# Shaping a minibinder for TsaE

A phenylalanine sits in a loop of TsaE, the tRNA threonylcarbamoyladenosine biosynthesis protein of Streptomyces coelicolor, just ahead of a short strand. That loop and strand, with nearby arginines and an acidic helix, form the target site for a 77-residue minibinder.

Target sequence: MRELGRRLAKLLRAGDLVMLSGELGAGKTTLTRGLGEGLGVRGAVTSPTFVIARVHPSLGDGPPLVHVDAYRLSGGLDEMEDLDLDVSLSDSVIVVEWGEGKVEELTEDRLRLRIDRAVGDTADEVRHVTVTGLGERWATADVSVLAG

Starting binder: GFYDFEYPFRNLVDNRRVTARFRVDDRGRLVSVRARDEDGDDFRIRLRVLRFDRRRREAFIRVDYDGFRLFARVPAR

Predicted structure:
Amino acid sequence: MRELGRRLAKLLRAGDLVMLSGELGAGKTTLTRGLGEGLGVRGAVTSPTFVIARVHPSLGDGPPLVHVDAYRLSGGLDEMEDLDLDVSLSDSVIVVEWGEGKVEELTEDRLRLRIDRAVGDTADEVRHVTVTGLGERWATADVSVLAG
Amino acid sequence: GFYDFEYPFRNLVDNRRVTARFRVDDRGRLVSVRARDEDGDDFRIRLRVLRFDRRRREAFIRVDYDGFRLFARVPAR
């Protein structure tokens, strides 16, 4: 997952929204950690306790990473405005864990990654990643390097 | 009256624990803030109460420190 996040960072730029879904412990935060490394942001990417959103500034001239845990959000523009997501989108890379059904009003251009564990497999570390690009931003992008 | 809150978080620089304690009055105004790290030393933050839900006894806050920005919902103690 961490190396996948580093590869994902190479495809991203300011204005991009990434939505991560999957069960608890599926690898969403590990992927986001690799993404933060690949974007060159400051600070540890960890699972939040009581934190809804974090803004990690860039160490250099790259975009900041806005990391959102939407598990306890209801969704809609009011909550997105409370987190400054509508203002931040144009100059940041936004990653939302648990974002399906909650953040689609921010932009039509979204990259969705669904992370599933293999069922009935004794090797709990096997993961399947489904990548879906939405909107004109992703219509011609080659995201096949992200799929495992 | 007053509402007291305790917000534990991990410092994004070194992953050490920080606990912010803050107090809000009946009108949702921030009365006091103090944060300390796990060694008991003062930890410098700026804390703003963005919204206070008196009925749910819950504060929506923004914390700024060391160039980072955190958003959280914190129940009253």

Every structure and every effect on binding described here comes from computation, not experiment. Each variant makes replacements in the working design, the best binder so far, and is compared with it.

## The central strands and the loop between them

Problem: Binder D66, in a loop, makes a salt bridge and a backbone hydrogen bond to target R42. With D to E at position 66, would you predict a stronger or weaker binder?

Solution: Neither; predicted binding is comparable, and D66 stays. Glutamate makes both of the same contacts, which suggests that this charge pair tolerates a longer side chain.

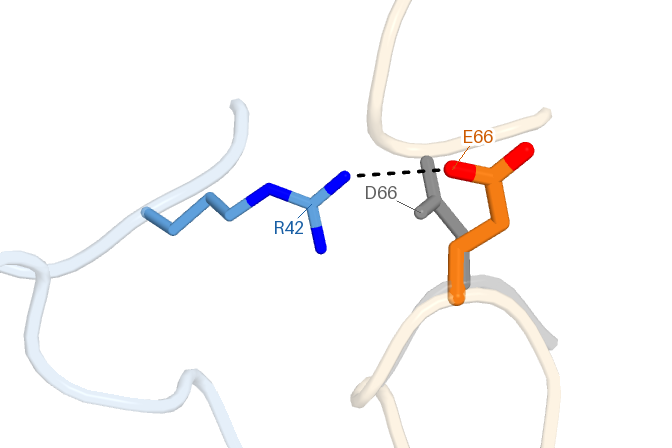
D to E at position 66 beside target R42, with the old side chain gray, the new one orange and the target blue. The close-ups each come from a single predicted structure, whose polar contacts are dashed; the text counts only contacts that most of the models share.

Problem: Binder F60, on strand 5, rests against target I52, D82 and L83. Binder R73, on strand 6, touches target I52 and pairs with E79. Does combining F to K at position 60 with R to L at position 73 hurt predicted binding?

Solution: No, it is essentially unchanged, and neither is kept. K60 forms salt bridges with target E79 and D82, binder L73 makes backbone hydrogen bonds to target F50 and R72, and both touch I52. The new bonds may offset the lost aromatic packing.

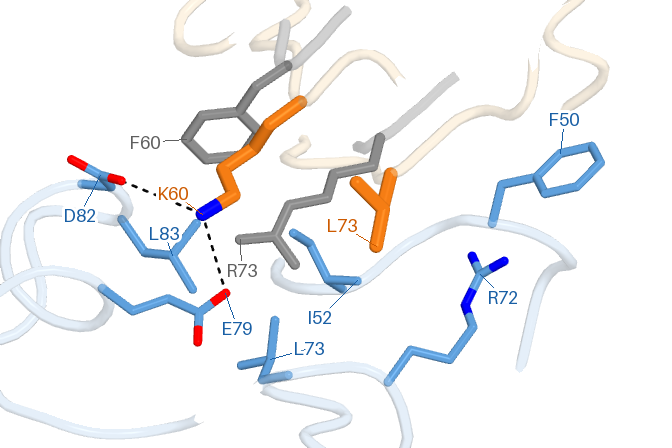
F to K at position 60 and R to L at position 73, with target F50, I52, R72, E79 and D82.

Problem: This variant has F to R at position 60, by target I52, D82 and L83, and D to Q at position 66, by target R42. Would it be expected to bind any differently from the working design?

Solution: No, essentially no differently, so it is set aside. Its placement on the target is too uncertain to say why.

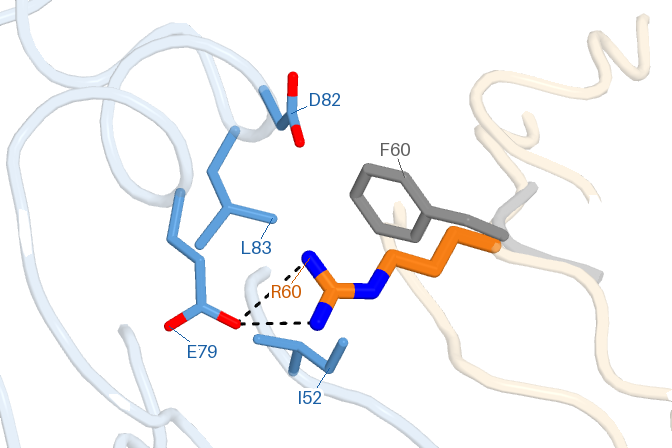
F to R at position 60, with target I52, E79, D82 and L83.

Problem: Binder F71, on strand 6, pairs its backbone with target I52 and A53 and lays its ring against A53 and L83. Judge F to H at position 71: does predicted binding drop?

Solution: Yes, slightly, and F71 stays. No reliable structure emerges, but the smaller, more polar ring may suit those nonpolar neighbors less well.

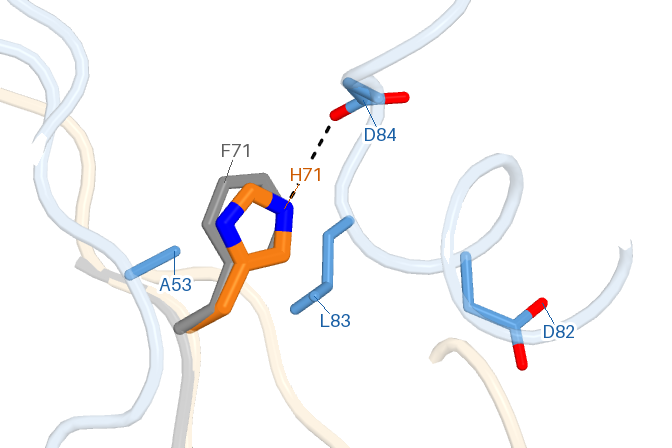
F to H at position 71, with target A53, D82, L83 and D84.

Problem: Binder N15, on strand 2, has no consistent target contact, while A72, on strand 6, grazes target F50, V51 and I52. True or false: N to S at position 15 with A to F at position 72 would outperform the working design in predicted binding.

Solution: False, it would slightly underperform, and both are dropped. The modelled arrangement is uncertain, and neither replacement can be blamed individually.

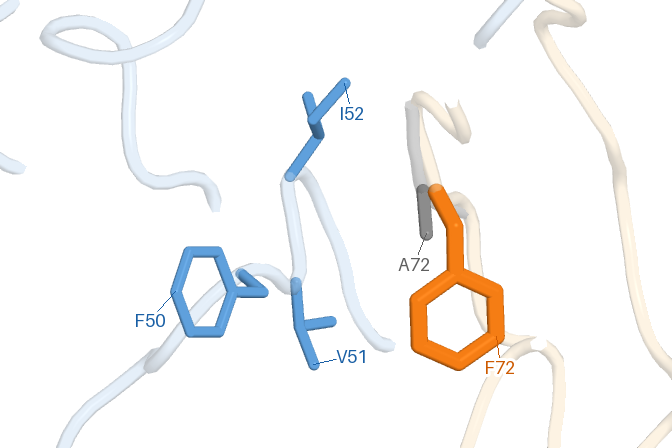
A to F at position 72, with target F50, V51 and I52.

Problem: Binder loop residue G67 just brushes target P57, and binder F71 lies against target A53 and L83. After G to M at position 67 and F to K at position 71, is the binder predicted to attach better?

Solution: No, about as before, and neither is adopted. With two replacements and no dependable structure, this does not establish that lysine alone is harmless.

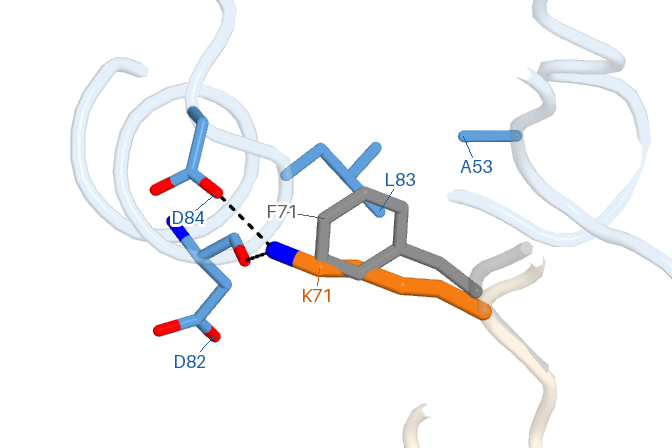
F to K at position 71, with target A53, D82, L83 and D84.

Problem: F to I at position 71 exchanges the ring on target A53 and L83 for a branched side chain. Would you expect a stronger or weaker binder?

Solution: Neither; the prediction is comparable, so F71 remains. Isoleucine preserves the backbone pairing and both packing contacts, and also touches target I52. An aromatic ring seems unnecessary for covering this patch.

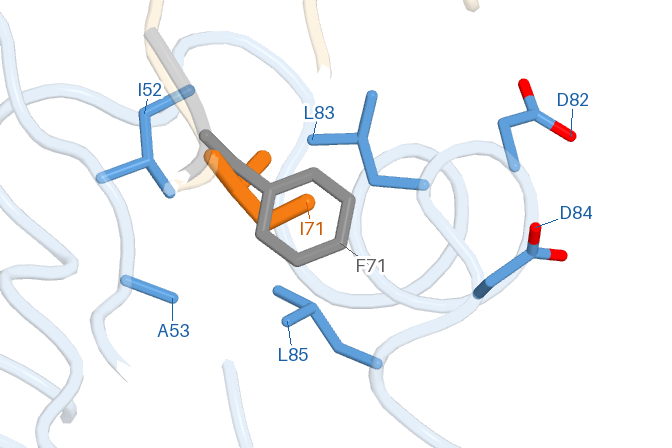
F to I at position 71, with target I52, A53, L83 and D84.

Problem: Binder A72 only skims target F50, V51 and I52. Does A to Y at position 72 hurt predicted binding?

Solution: No, it is essentially unchanged, and alanine stays. The variant cannot be placed with confidence, though neither aromatic tried here suggests a benefit from bulk.

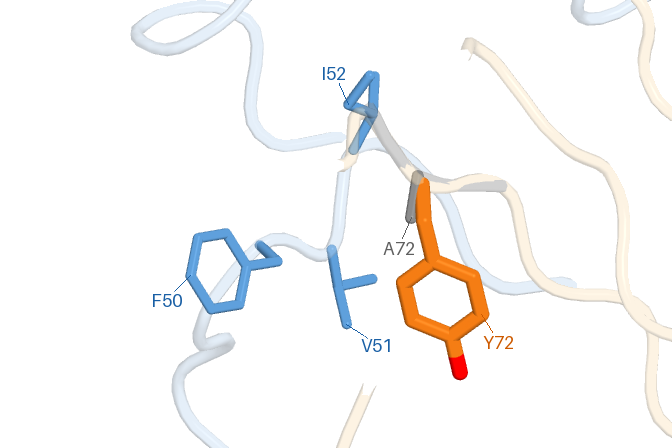
A to Y at position 72, with target F50, V51 and I52.

Problem: F to Y at position 71 adds a hydroxyl to the ring touching target A53 and L83. Would the variant be predicted to bind any differently?

Solution: Yes, slightly more strongly, and Y71 enters the working design. It retains the backbone pairing and packing while adding a hydrogen bond to target D84. Tyrosine probably suits a nonpolar patch with an acid at its rim.

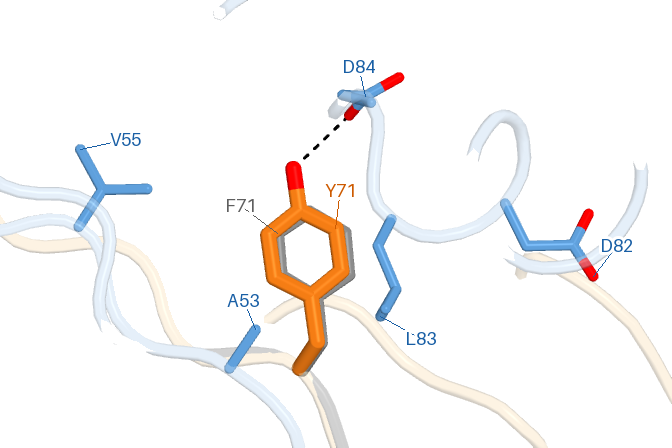
F to Y at position 71, with target A53, V55, L83 and D84.

## The binder's loops and sixth strand

Problem: Neither binder N15, on strand 2, nor binder R44, in a loop, touches the target steadily. Judge N to G at position 15 with R to D at position 44: does predicted binding drop?

Solution: No, it holds steady, and neither is kept. Binder Y7 and P8 gain contact with target F50, but the replaced positions still have no steady partner, which probably explains the tie.

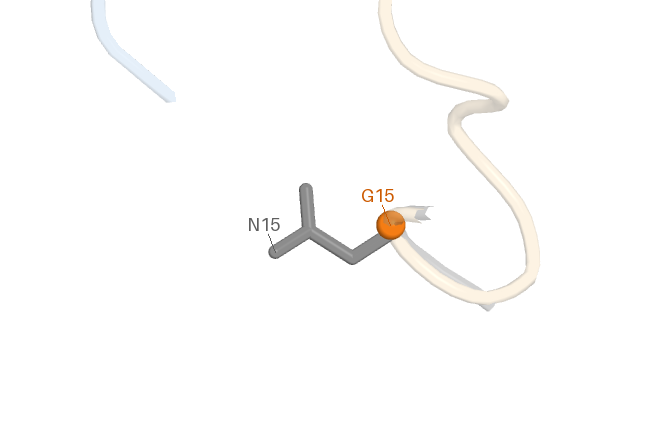
N to G at position 15, with no target residue close enough to be drawn.

Problem: Binder V13, in a loop, hardly reaches target R42. True or false: V to D at position 13 would outperform the working design in predicted binding.

Solution: True, and D13 is carried forward. It forms a salt bridge with target R42 as binder D66 loses its own, and binder L12 gains contact with target H56. A carboxylate likely complements the arginine better than valine does.

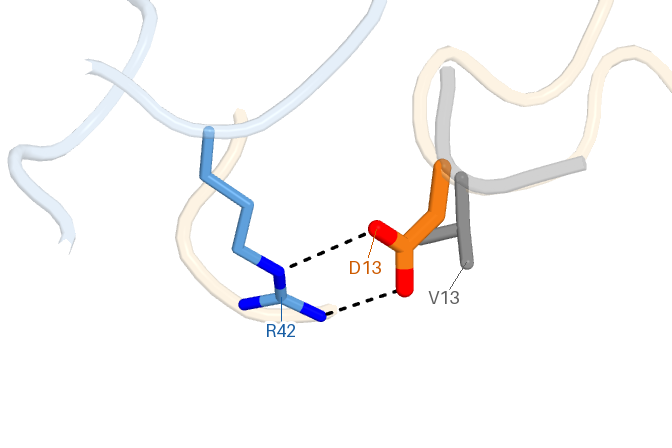
V to D at position 13, with target R42.

Problem: Binder V31, on strand 3, makes no lasting target contact, while Y71 lies against target A53 and L83. After V to I at position 31 and Y to F at position 71, is the binder expected to attach better?

Solution: No, it is predicted to attach less well, and both are discarded. I31 finds no steady partner, F71 keeps the pairing and packing, and binder L12 loses contact with target R54 and H56. This variant alone cannot separate the two replacements.

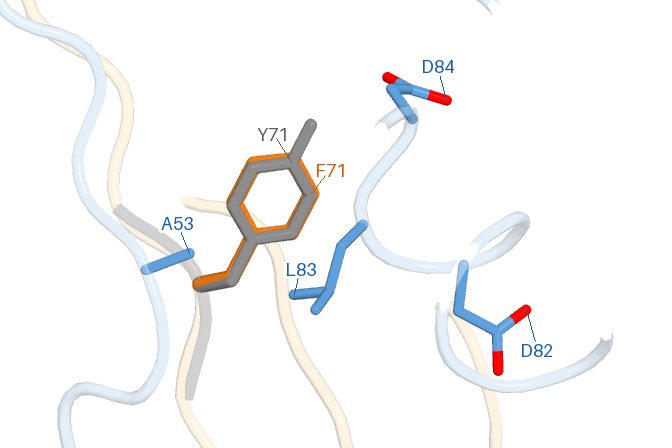
Y to F at position 71, with target A53, D82, L83 and D84.

Problem: If Y to F at position 71, beside target A53 and L83, is made by itself, would you predict a stronger or weaker binder?

Solution: Weaker in the prediction, so Y71 stays. Phenylalanine keeps the same contacts, and binder R69 even gains a salt bridge to target D84. The hydroxyl appears to matter, but its bond to D84 is absent from this working design's model, so the contacts leave the loss unexplained.

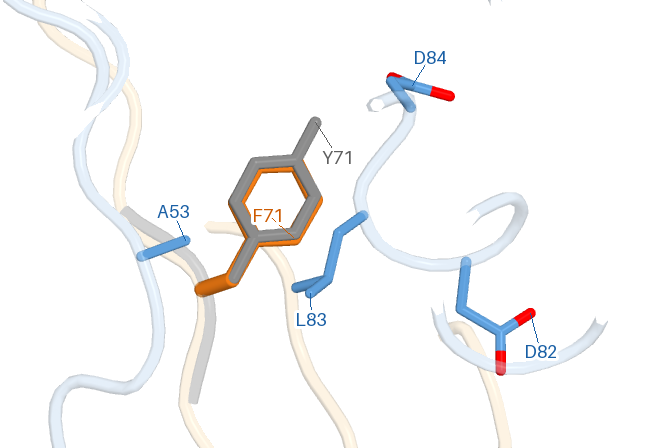
Y to F at position 71, near target A53, D82, L83 and D84.

Problem: Binder F68, on strand 6, nestles against target R42, G43 and P57. Does F to Y at position 68 hurt predicted binding?

Solution: Yes, it does, and F68 is retained. Tyrosine keeps that packing and adds hydrogen bonds to target R42 and the G43 backbone, so the contacts offer no clear cause. Perhaps the new bonds fail to repay the cost of stripping water from the hydroxyl.

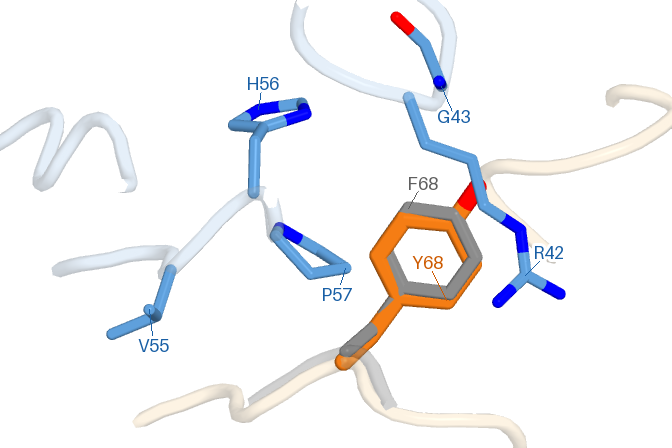
F to Y at position 68, with target R42, G43 and P57.

## The flanks of the paired strands

Problem: Binder Y7, on strand 1, now only grazes target F50 and V51, while binder F60 contacts target I52, D82 and L83. Would Y to F at position 7 with F to L at position 60 leave the binder binding any differently?

Solution: Yes, it is predicted to bind more strongly, and both join the working design. F7 settles against target F50 and V51, binder P8 and A72 also meet F50, and binder D66 regains its salt bridge to target R42. L60 touches only target D82. Closer packing around F50 may contribute, but this variant cannot divide the credit.

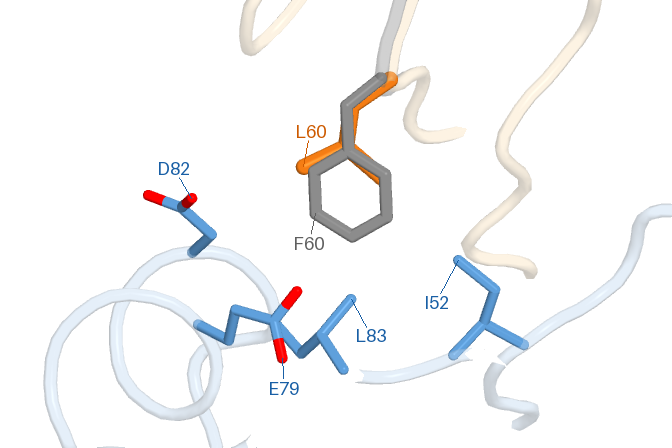
F to L at position 60, with target I52, E79, D82 and L83.

Problem: Binder loop residue L12 bonds backbone to backbone with target A44 and leans on R54 and H56. Judge L to D at position 12: does predicted binding drop?

Solution: No, it holds steady, and L12 stays. Aspartate keeps the backbone bond and adds a salt bridge to target R54, but loses H56. Other contacts lapse too, including the bridge from binder D66 to target R42, so gains and losses plausibly cancel.

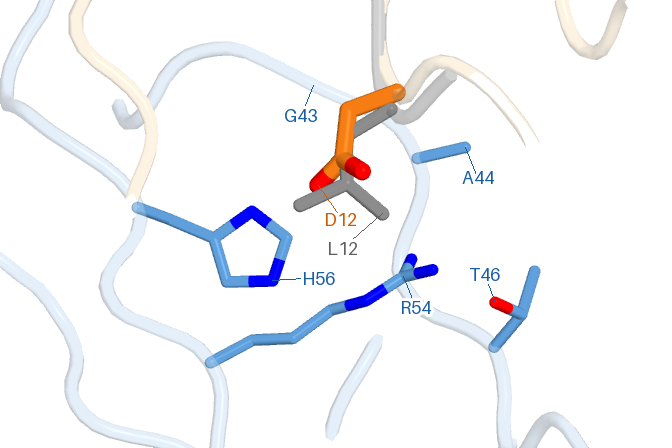
L to D at position 12, with target A44, R54 and H56.

Problem: Binder P8, on strand 1, sits against target F50. True or false: P to W at position 8 would outperform the working design in predicted binding.

Solution: False, it would underperform, and proline remains. Tryptophan still touches target F50, but binder F7 loses target V51 and contacts shift further away too. The large ring, or the loss of proline's rigidity, may disturb the fit.

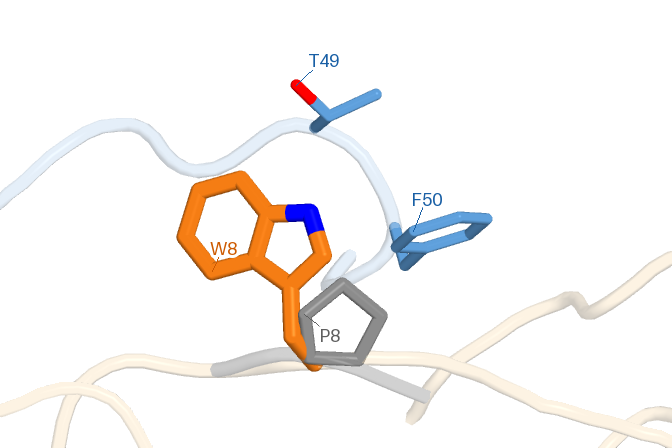
P to W at position 8, with target T49 and F50.

Problem: Binder L60 touches target D82. After L to F at position 60, is the binder predicted to attach better than before?

Solution: No, less well, so L60 stays. The ring recovers target I52 and L83, yet binder F7 and P8 lose target F50, and binder L12 loses target H56. This isolates a benefit from leucine when F7 is present, possibly because the smaller side chain lets the rest of the interface close.

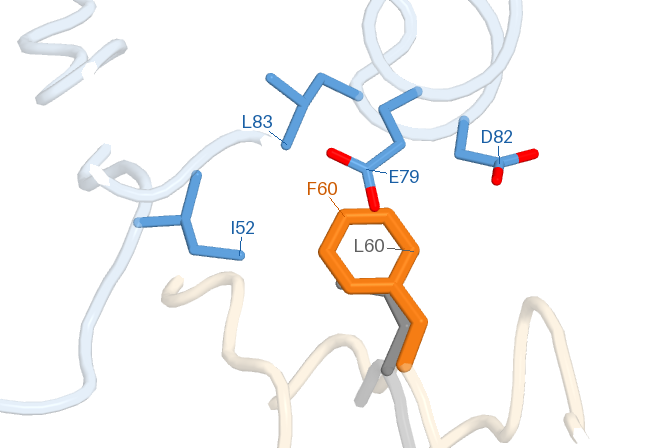
L to F at position 60, with target I52, E79, D82 and L83.

## The whole interface

The best design overall carries Y to F at position 7, V to D at position 13, F to L at position 60 and F to Y at position 71. Its predicted binding is far better than the starting binder's, with moderate confidence in the modelled interface.

Final binder: GFYDFEFPFRNLDDNRRVTARFRVDDRGRLVSVRARDEDGDDFRIRLRVLRFDRRRREALIRVDYDGFRLYARVPAR

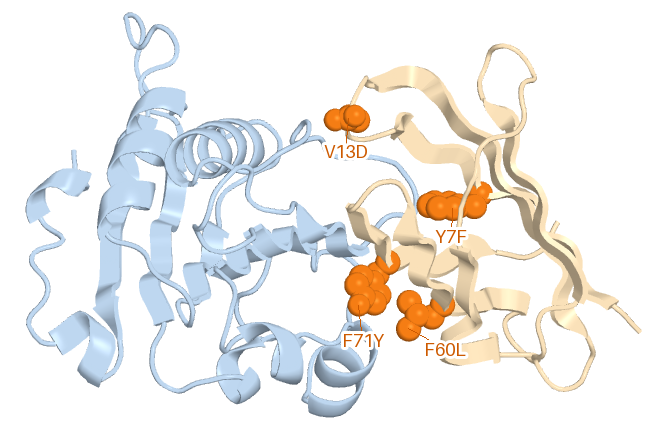
The final complex, with the target pale blue, the binder pale orange and side chains that differ from the start as orange spheres.

The predictions favor a binder whose sixth strand pairs with the target backbone, through binder positions 69, 71 and 73, along the stretch from target F50 to V55. At position 71 they prefer tyrosine, which covers target A53 and L83 and can reach D84. Around target F50 they favor a nonpolar cluster of binder F7, P8, A72 and P75, although the replacement at position 7 is never tested alone.

Near target R42, the favored arrangement has acidic side chains at binder positions 13 and 66 and phenylalanine at 68, with the backbone of binder position 12 bonded to target A44. At the acidic helix it has leucine at binder position 60, while binder R51 and R73 pair with target D82 and E79, respectively.

The predictions argue against tryptophan at binder position 8, tyrosine at 68, phenylalanine at 60 alongside F7, and phenylalanine or histidine at 71, and they show no gain from aromatic bulk at 72. An added contact is best judged by how the whole interface responds, since several variants gain one locally without any gain in predicted binding.